User: The target is an archaeal protein-tyrosine-phosphatase.

Target sequence: MGKIGVLFVCYGNICRSPMAEFVFRKLLDEEGLADRFYVASAATSGDHIGDPVDSRAAAELRMHGISCEGKRGRRLKRSDFTDYDYIVGMDNRNMEYIRWTAPAEPTCEISMLMDHADGGEVADPYYTGDFGRTYRDVSRGCRALLDHIREEHPELMG

Starting minibinder sequence: QPLSPEEEKAYNKFQDLLFETKLKYKRMKKGEEDPKKVQEDLEEIERQKDKFPQLADIVEKLKRLVAQ

Structure prediction before any mutation:
């Protein structure tokens, strides 16, 4: 196989984690690494299963040349902890849920996105209304995450 | 054997119940939640758990937490 799995997680899987998913995919394309990864996103809740990405998040992505067409919300499932190498939450409540549902000795690395960068949480734009801020935070975090993954996977340095 | 829409909805509601009960328990320990509400949730979890065997380890995790 040889691909690295990255799963982004937020409450609803309609704003933050889809933004992270598609920002990270674009970054991988720019770095020539797209075929070395599989990238997805999921929710801690069932509230938006089957829903498209929030139109405001999709509009923000489109302003940066990024399409999320076809993405539908889904809930984090137990097999994700085996199928993905990195599971990445957006805020402390996401992390609490992820660690709660994880197996006792997960084979994946579990982290909060901004811990790879300057710390803190990615605020929920559903409540802040600031999708531009969310995009900027997610972009910073995704770049830092890729740097972290490359350090752990030296074959990606070439 | 894929779950029907109704079974999937029930599965998701049981997952919600497990996590929300954990959060209620944390509030109860701080004096911010009625212990009867936590006990009601635990009794409901016990009634439903055999319907969701893939979540058995989470049910046991919750039981160990509240037994402390």
């Amino acid at each position: 196989m040889g691909k690295i799995g990255v799963l982004f997680v937020c409450y609803g899987n309609i704003c933050r984690s889809p933004m992270a998913e598609f920002v990270f995919r674009k970054l991988l394309d720019e770095e020539g690494l797209a075929d070395r990864f599989y990238v997805a996103s999921a929710a801690t809740s069932g509230d938006h299963i089957g829903d498209p990405v929030d139109s405001r998040a999709a509009a923000e992505l489109r302003m940066h040349g990024i399409s999320c067409e076809g993405k539908r919300g889904r809930r984090l499932k137990r097999s994700d902890f085996t199928d993905y190498d990195y599971i990445v939450g957006m805020d402390n409540r996401n992390m609490e849920y992820i660690r709660w549902t994880a197996p006792a000795e997960p084979t994946c690395e579990i982290s909060m996105l901004m811990d790879h960068a300057d710390g803190g949480e990615v605020a929920d734009p559903y409540y802040t209304g600031d999708f531009g801020r969310t995009y900027r935070d997610v972009s910073r975090g995704c770049r830092a995450l890729l740097d972290h993954i490359r350090e752990e996977h030296p074959e990606l340095m070439g | 054997q894929p779950l029907s829409p109704e079974e999937e909805k029930a599965y998701n509601k049981f997952q919600d119940l497990l996590f929300e009960t954990k959060l209620k328990y944390k509030r109860m320990k701080k004096g911010e939640e009625d212990p009867k509400k936590v006990q009601e949730d635990l009794e409901e979890i016990e009634r439903q758990k055999d319907k969701f065997p893939q979540l058995a380890d989470i049910v046991e995790k919750l039981k160990r937490l509240v037994a402390q």

Model: Every structure and binding outcome here is a prediction from a modeled interface, not a measurement.

User: Can mutating the binder's isoleucine 58 to leucine be regarded as beneficial for engaging the target?

Model: No, it is predicted to be inconsequential. On helix 3, Ile58 rests against the target's Trp100 and Thr101. Leucine, equally hydrophobic but differently branched, keeps only the Trp100 contact, which seems sufficient. The starting design remains the current lead.

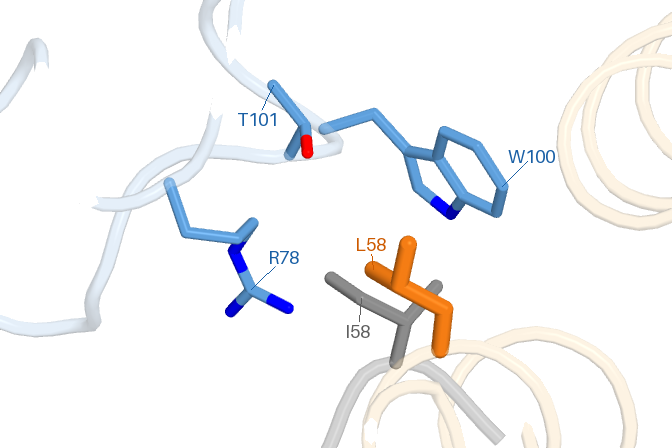
Isoleucine 58 (gray) to leucine (orange), with target residues Arg78, Trp100 and Thr101 in blue. In every panel, a dashed line is a polar contact in that particular model; the description keeps to bonds found in a majority of the models.

User: So if I change asparagine 12 to glutamate, does binding go down?

Model: No, predicted binding holds steady. Asn12, on helix 1, hydrogen-bonds to the target's Arg75. Glutamate lies against that arginine without forming a salt bridge, and the binder's Phe19 and Leu23 lose touch with target Arg93. The mutation is not kept.

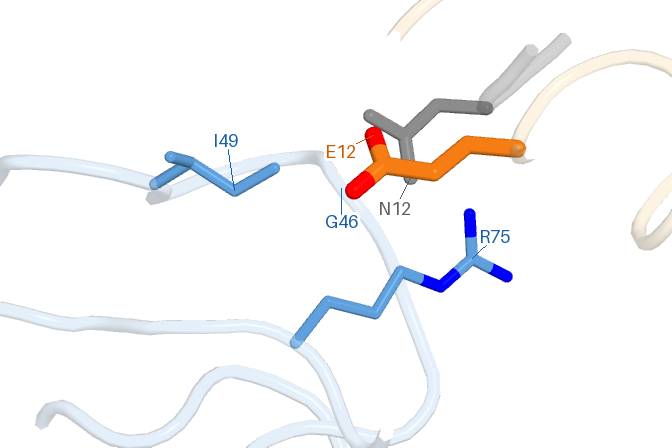
Asparagine 12 to glutamate, with the target's Gly46, Ile49 and Arg75.

User: Is the lysine 22 to aspartate mutant a poorer binder than the current lead?

Model: Yes, it is predicted to be poorer. Lys22, on helix 1, forms a salt bridge with target Glu96 and leans on Trp100. The mutant cannot be placed reliably, but a short acidic side chain would plausibly repel Glu96 and cover less of the tryptophan.

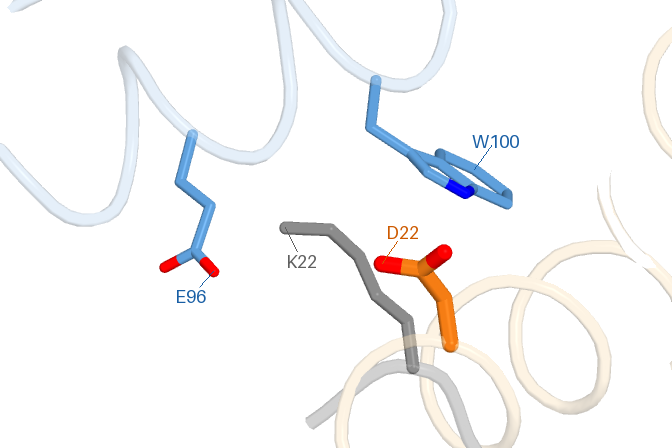
Lysine 22 to aspartate, with the target's Glu96 and Trp100.

User: Is phenylalanine 19 to isoleucine, together with lysine 26 to tyrosine, likely to strengthen binding?

Model: No, it is predicted to weaken it greatly. On helix 1, Phe19 nestles among the target's Arg93, Glu96, Tyr97 and Trp100, while Lys26 pairs with Glu96. Losing the ring, the charge or both could be responsible, and the mutant's own contacts are uncertain.

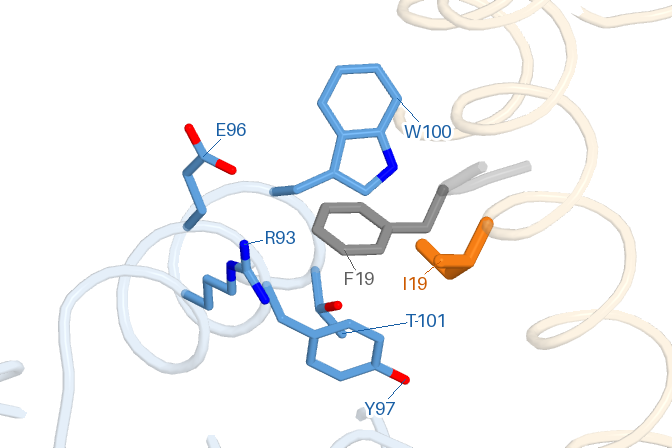
Phenylalanine 19 to isoleucine, with the target's Arg93, Glu96, Tyr97 and Trp100.

User: Does combining lysine 22 to glycine with leucine 62 to arginine weaken binding?

Model: Yes, modeled binding falls sharply. Lys22 and Leu62, the latter on helix 3, both touch the target's Trp100. No dependable arrangement emerges for the mutant. Glycine removes a side chain and arginine puts a charge in a hydrophobic contact, so either might disrupt the packing around that ring.

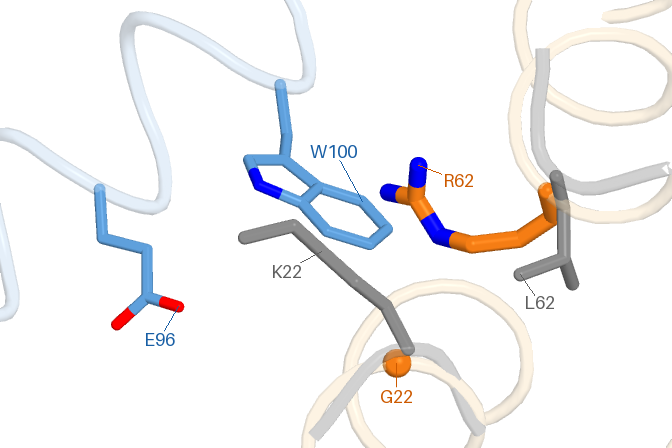
Lysine 22 to glycine and leucine 62 to arginine, with the target's Glu96 and Trp100.

User: Can lysine 22 to methionine plus isoleucine 58 to leucine be regarded as beneficial?

Model: Yes, the pair is predicted to be beneficial, and this mutant becomes the current lead. Both new side chains touch the target's Trp100, although position 22 gives up its Glu96 salt bridge and position 58 its Thr101 contact. Since Leu58 alone is neutral, methionine probably drives the gain, perhaps because its flexible, uncharged chain suits the tryptophan ring.

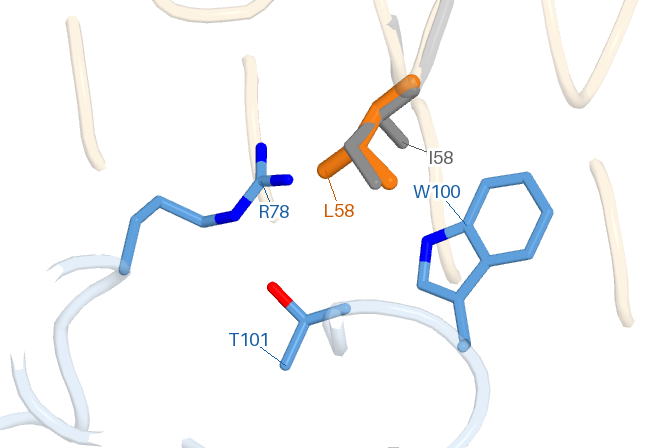
Isoleucine 58 to leucine, with the target's Arg78, Trp100 and Thr101.

User: So if I introduce leucine 18 to alanine and phenylalanine 19 to isoleucine, does binding go down?

Model: Yes, predicted binding drops steeply. Leu18 only grazes the target's Trp100, whereas Phe19 fits against that residue and its helical neighbors. The mutant's placement is unreliable. Both mutants carrying Ile19 fare badly, which casts suspicion on losing the aromatic ring, though neither isolates it.

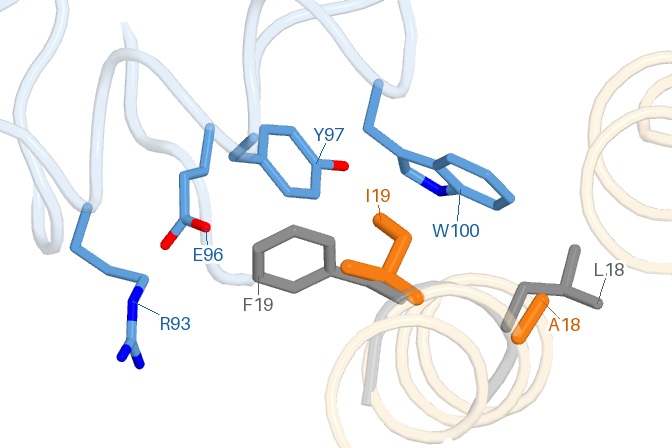
Leucine 18 to alanine and phenylalanine 19 to isoleucine, overlaid on the current lead's pose, with target Arg93, Glu96, Tyr97 and Trp100.

User: Is the aspartate 16 to glutamine mutant a poorer binder than the current lead?

Model: Yes, it is modeled as a poorer binder. The salt bridge from Asp16 on helix 1 to target Arg75 becomes a hydrogen bond. The binder's Asn12 also loses a hydrogen bond to Arg75, and Leu23 leaves target Arg93. New contacts with target Thr101 apparently cannot compensate, suggesting that the negative charge matters.

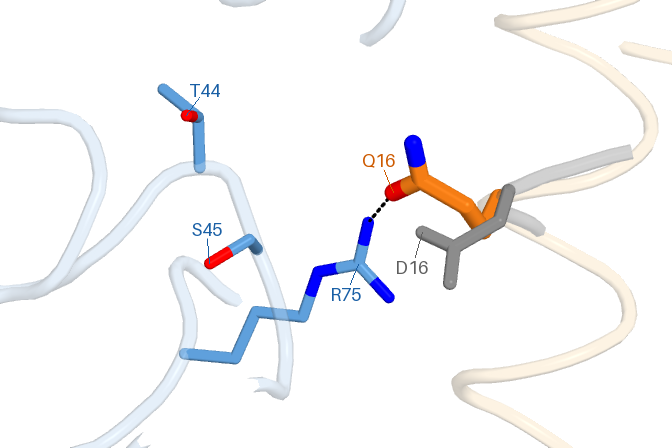
Aspartate 16 to glutamine, with the target's Thr44, Ser45 and Arg75.

User: Is lysine 26 to arginine likely to strengthen binding?

Model: No, it is expected to be neutral. In the current lead, Lys26 hardly reaches the target's Glu96, while arginine forms a salt bridge with it. Competition from water may leave that pairing worth little. Lysine stays.

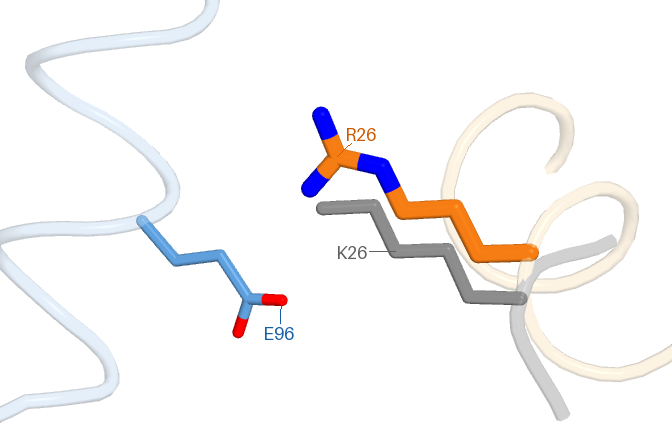
Lysine 26 to arginine, with the target's Glu96.

User: Does leucine 62 to phenylalanine weaken binding?

Model: Yes, it is predicted to. Either side chain sits against the target's Trp100, and the binder's Lys61 even gains a hydrogen bond to the backbone of target Ala102. The contacts do not explain the loss.

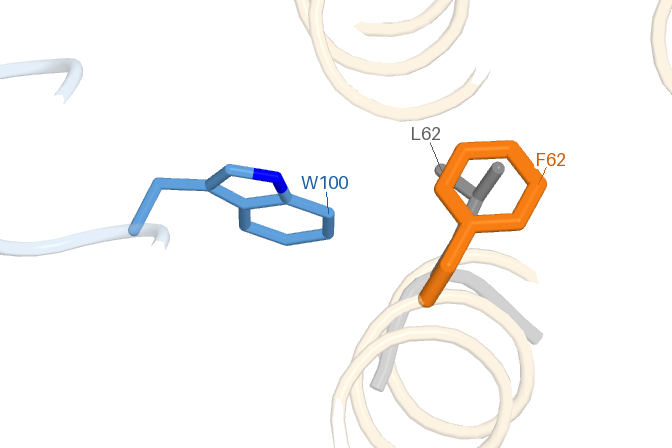
Leucine 62 to phenylalanine, with the target's Trp100.

User: Can phenylalanine 19 to tyrosine with leucine 23 to glutamine be considered beneficial?

Model: No, the computed effect is inconsequential. Tyr19 keeps the target's Tyr97 and Trp100 but lets go of Arg93 and Glu96. One helical turn along, position 23 trades packing against Arg93 for a hydrogen bond to Glu96. The binder's Asn12 loses its bonds to target Arg75, while Leu58 reaches target Arg78. These shifts may cancel out, and neither mutation is kept.

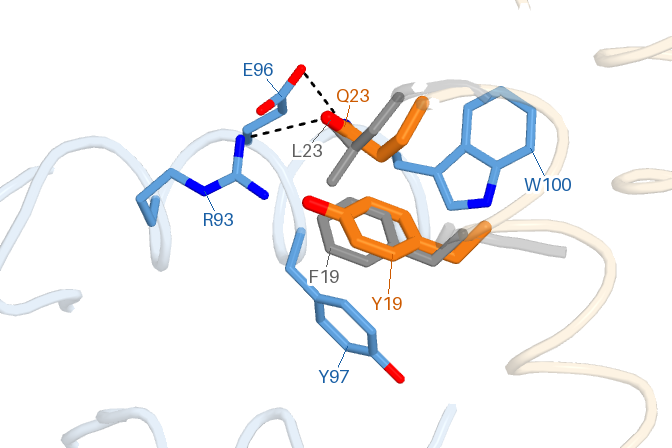
Phenylalanine 19 to tyrosine and leucine 23 to glutamine, with target Arg93, Glu96, Tyr97 and Trp100.

User: If I introduce glutamate 8 to aspartate and leucine 23 to alanine, does binding go down?

Model: Yes, it drops a long way in the prediction. Position 8, on helix 1, only brushes the target's Ile49 either way. Ala23 loses leucine's hold on target Arg93 and finds no stable replacement, although the binder's Met22 gains contact with Glu96. Shortening residue 23 is the likelier cause, but it is not tested alone.

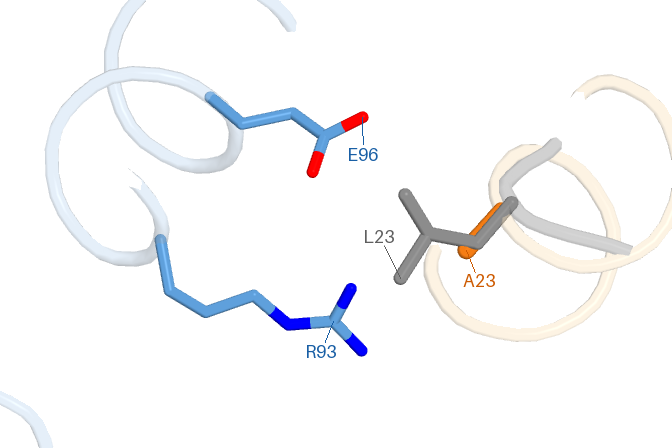
Leucine 23 to alanine, with the target's Arg93 and Glu96.

User: Is the leucine 58 to tryptophan mutant a poorer binder than the current lead?

Model: No, it is predicted to be equivalent. The large ring exchanges the target's Trp100 for Arg78 and Thr101. The binder's Gln54 gains a backbone hydrogen bond with Arg78, while its Gln15 loses the bond to target Tyr97. The extra bulk seems only to redistribute contacts, and leucine stays.

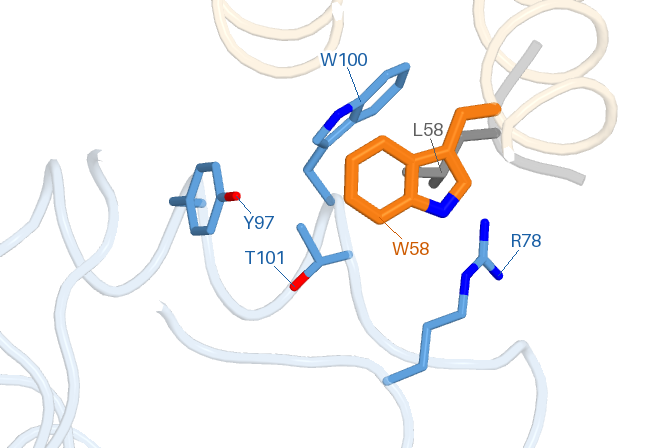
Leucine 58 to tryptophan, with the target's Arg78, Tyr97, Trp100 and Thr101.

User: Is asparagine 12 to aspartate likely to strengthen binding?

Model: No, the prediction is neutral. Despite its charge, aspartate only skims the target's Arg75, losing asparagine's hydrogen bonds. The binder's Leu23 also leaves target Arg93, while Gln54 and Leu58 pick up target Arg78, possibly compensating. Asparagine stays.

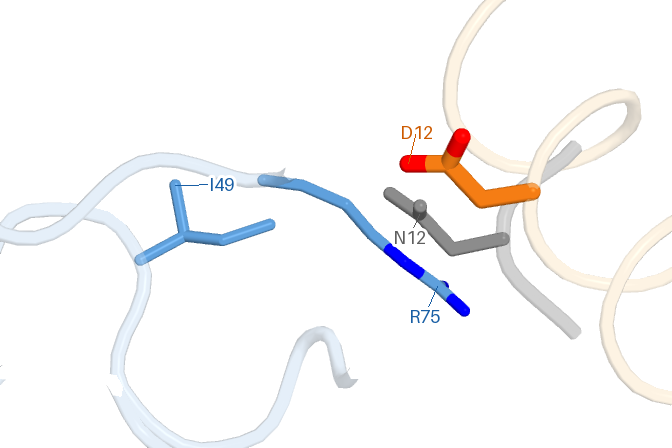
Asparagine 12 to aspartate, with the target's Ile49 and Arg75.

User: Does glutamine 15 to aspartate weaken binding?

Model: No, it strengthens predicted binding, making this mutant the current lead. Gln15, on helix 1, lies against the target's Arg75 and hydrogen-bonds to Tyr97. Aspartate preserves both interactions and adds a salt bridge to Arg75. The gain probably comes from placing another negative charge beside the arginine that the binder's Asp16 already engages.

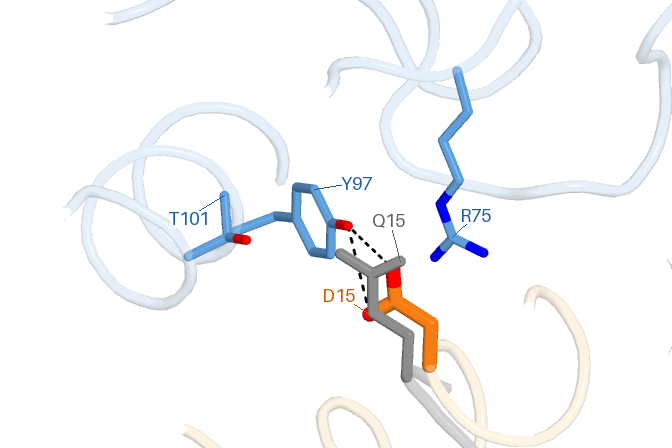
Glutamine 15 to aspartate, with the target's Arg75, Tyr97 and Thr101.

User: Can glutamine 54 to arginine be regarded as beneficial?

Model: No, it is modeled as inconsequential and is not kept. With either side chain, this loop position scarcely meets the target's Arg78, so it is probably too peripheral for the added charge to matter.

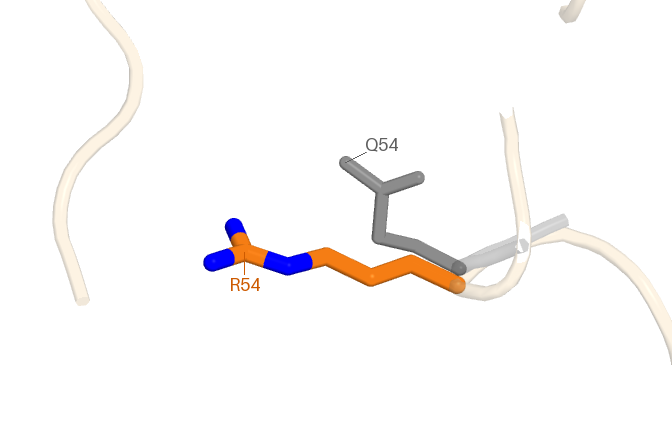
Glutamine 54 to arginine, with no target residue near enough to show.

User: So if I introduce serine 4 to threonine and valine 66 to threonine, does binding go down?

Model: No, computed binding holds steady. Neither position 4, in a loop, nor position 66, on helix 3, makes lasting contact with the target before or after, which likely explains the result. The current lead is unchanged.

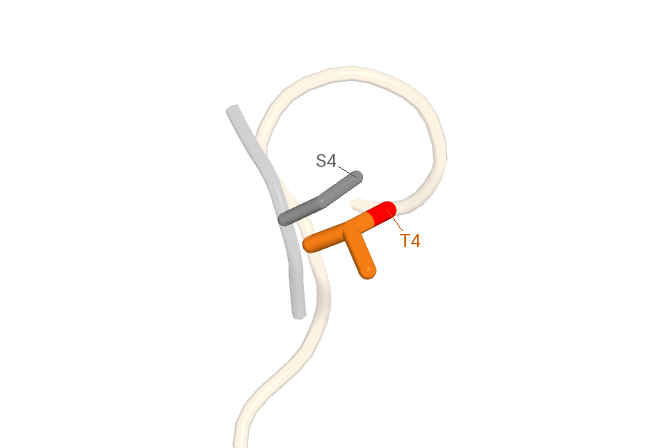
Serine 4 to threonine, with no target residue close enough to draw.

User: Is the mutant with asparagine 12 to leucine and phenylalanine 19 to tyrosine a poorer binder than the current lead?

Model: No, it is expected to be equivalent and is not carried forward. Leu12 replaces hydrogen bonds to target Arg75 with simple packing. Tyr19 again holds only the target's Tyr97 and Trp100, suggesting that these are the ring's key partners. Elsewhere on the binder, Asp15 and Leu23 lose some packing, while Leu58 gains contact with target Arg78.

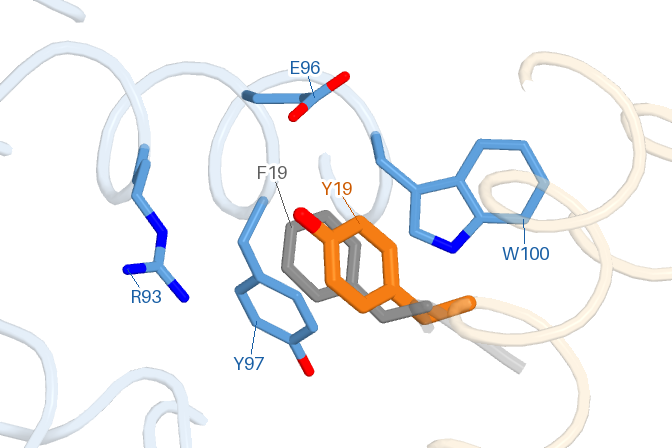
Phenylalanine 19 to tyrosine, with the target's Arg93, Glu96, Tyr97 and Trp100.

User: Is aspartate 15 to alanine plus lysine 61 to arginine likely to strengthen binding?

Model: No, the pair is predicted to weaken it. Alanine forfeits the salt bridge to target Arg75 and the hydrogen bond to Tyr97. On helix 3, Arg61 retains lysine's packing and backbone bond with target Trp100 and adds a bond to Ala102's backbone, but it approaches the target's positively charged Arg78. The lost interactions, the repulsion or both could be responsible.

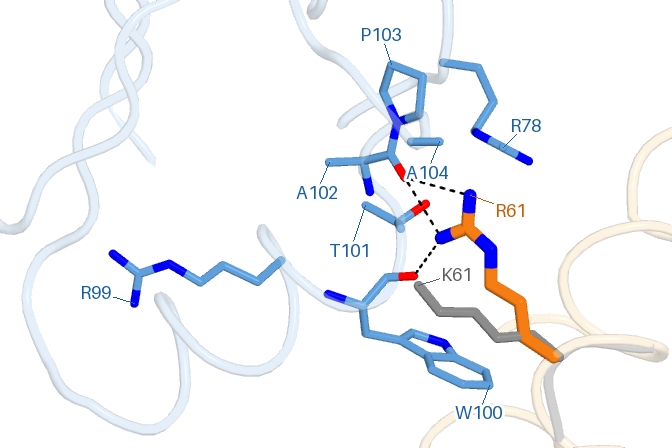
Lysine 61 to arginine, with target residues including Arg78, Trp100 and Ala102.

User: Which design comes out best, and what does this target want from a binder?

Model: The best design carries glutamine 15 to aspartate, lysine 22 to methionine and isoleucine 58 to leucine. It is predicted to bind far better than the starting design, with a confidently modeled interface.

Final sequence: QPLSPEEEKAYNKFDDLLFETMLKYKRMKKGEEDPKKVQEDLEEIERQKDKFPQLADLVEKLKRLVAQ

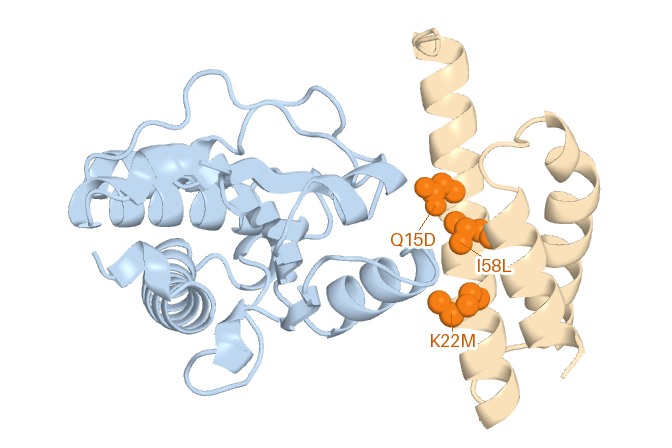
The final complex, with the target pale blue, the binder pale orange and the mutated side chains as orange spheres.

The predictions favor a binder built around the target's Arg75 and Trp100. For Arg75, they favor aspartates at binder positions 15 and 16, with position 12 far more tolerant. For Trp100 and its helix, they favor an aromatic ring at 19, methionine at 22 and leucine at 62, while 58 accepts several hydrophobic side chains. Position 23 seems to need enough length to reach target Arg93 or Glu96. The binder's Lys26, Asp57 and Lys61 add polar links to the target's Glu96, Arg78 and Trp100 backbone, respectively.

The predictions disfavor glutamine at 16, aspartate at 22 and phenylalanine at 62. Paired mutations also argue, less directly, against isoleucine at 19, alanine at 15 or 23, glycine at 22 and arginine at 61 or 62.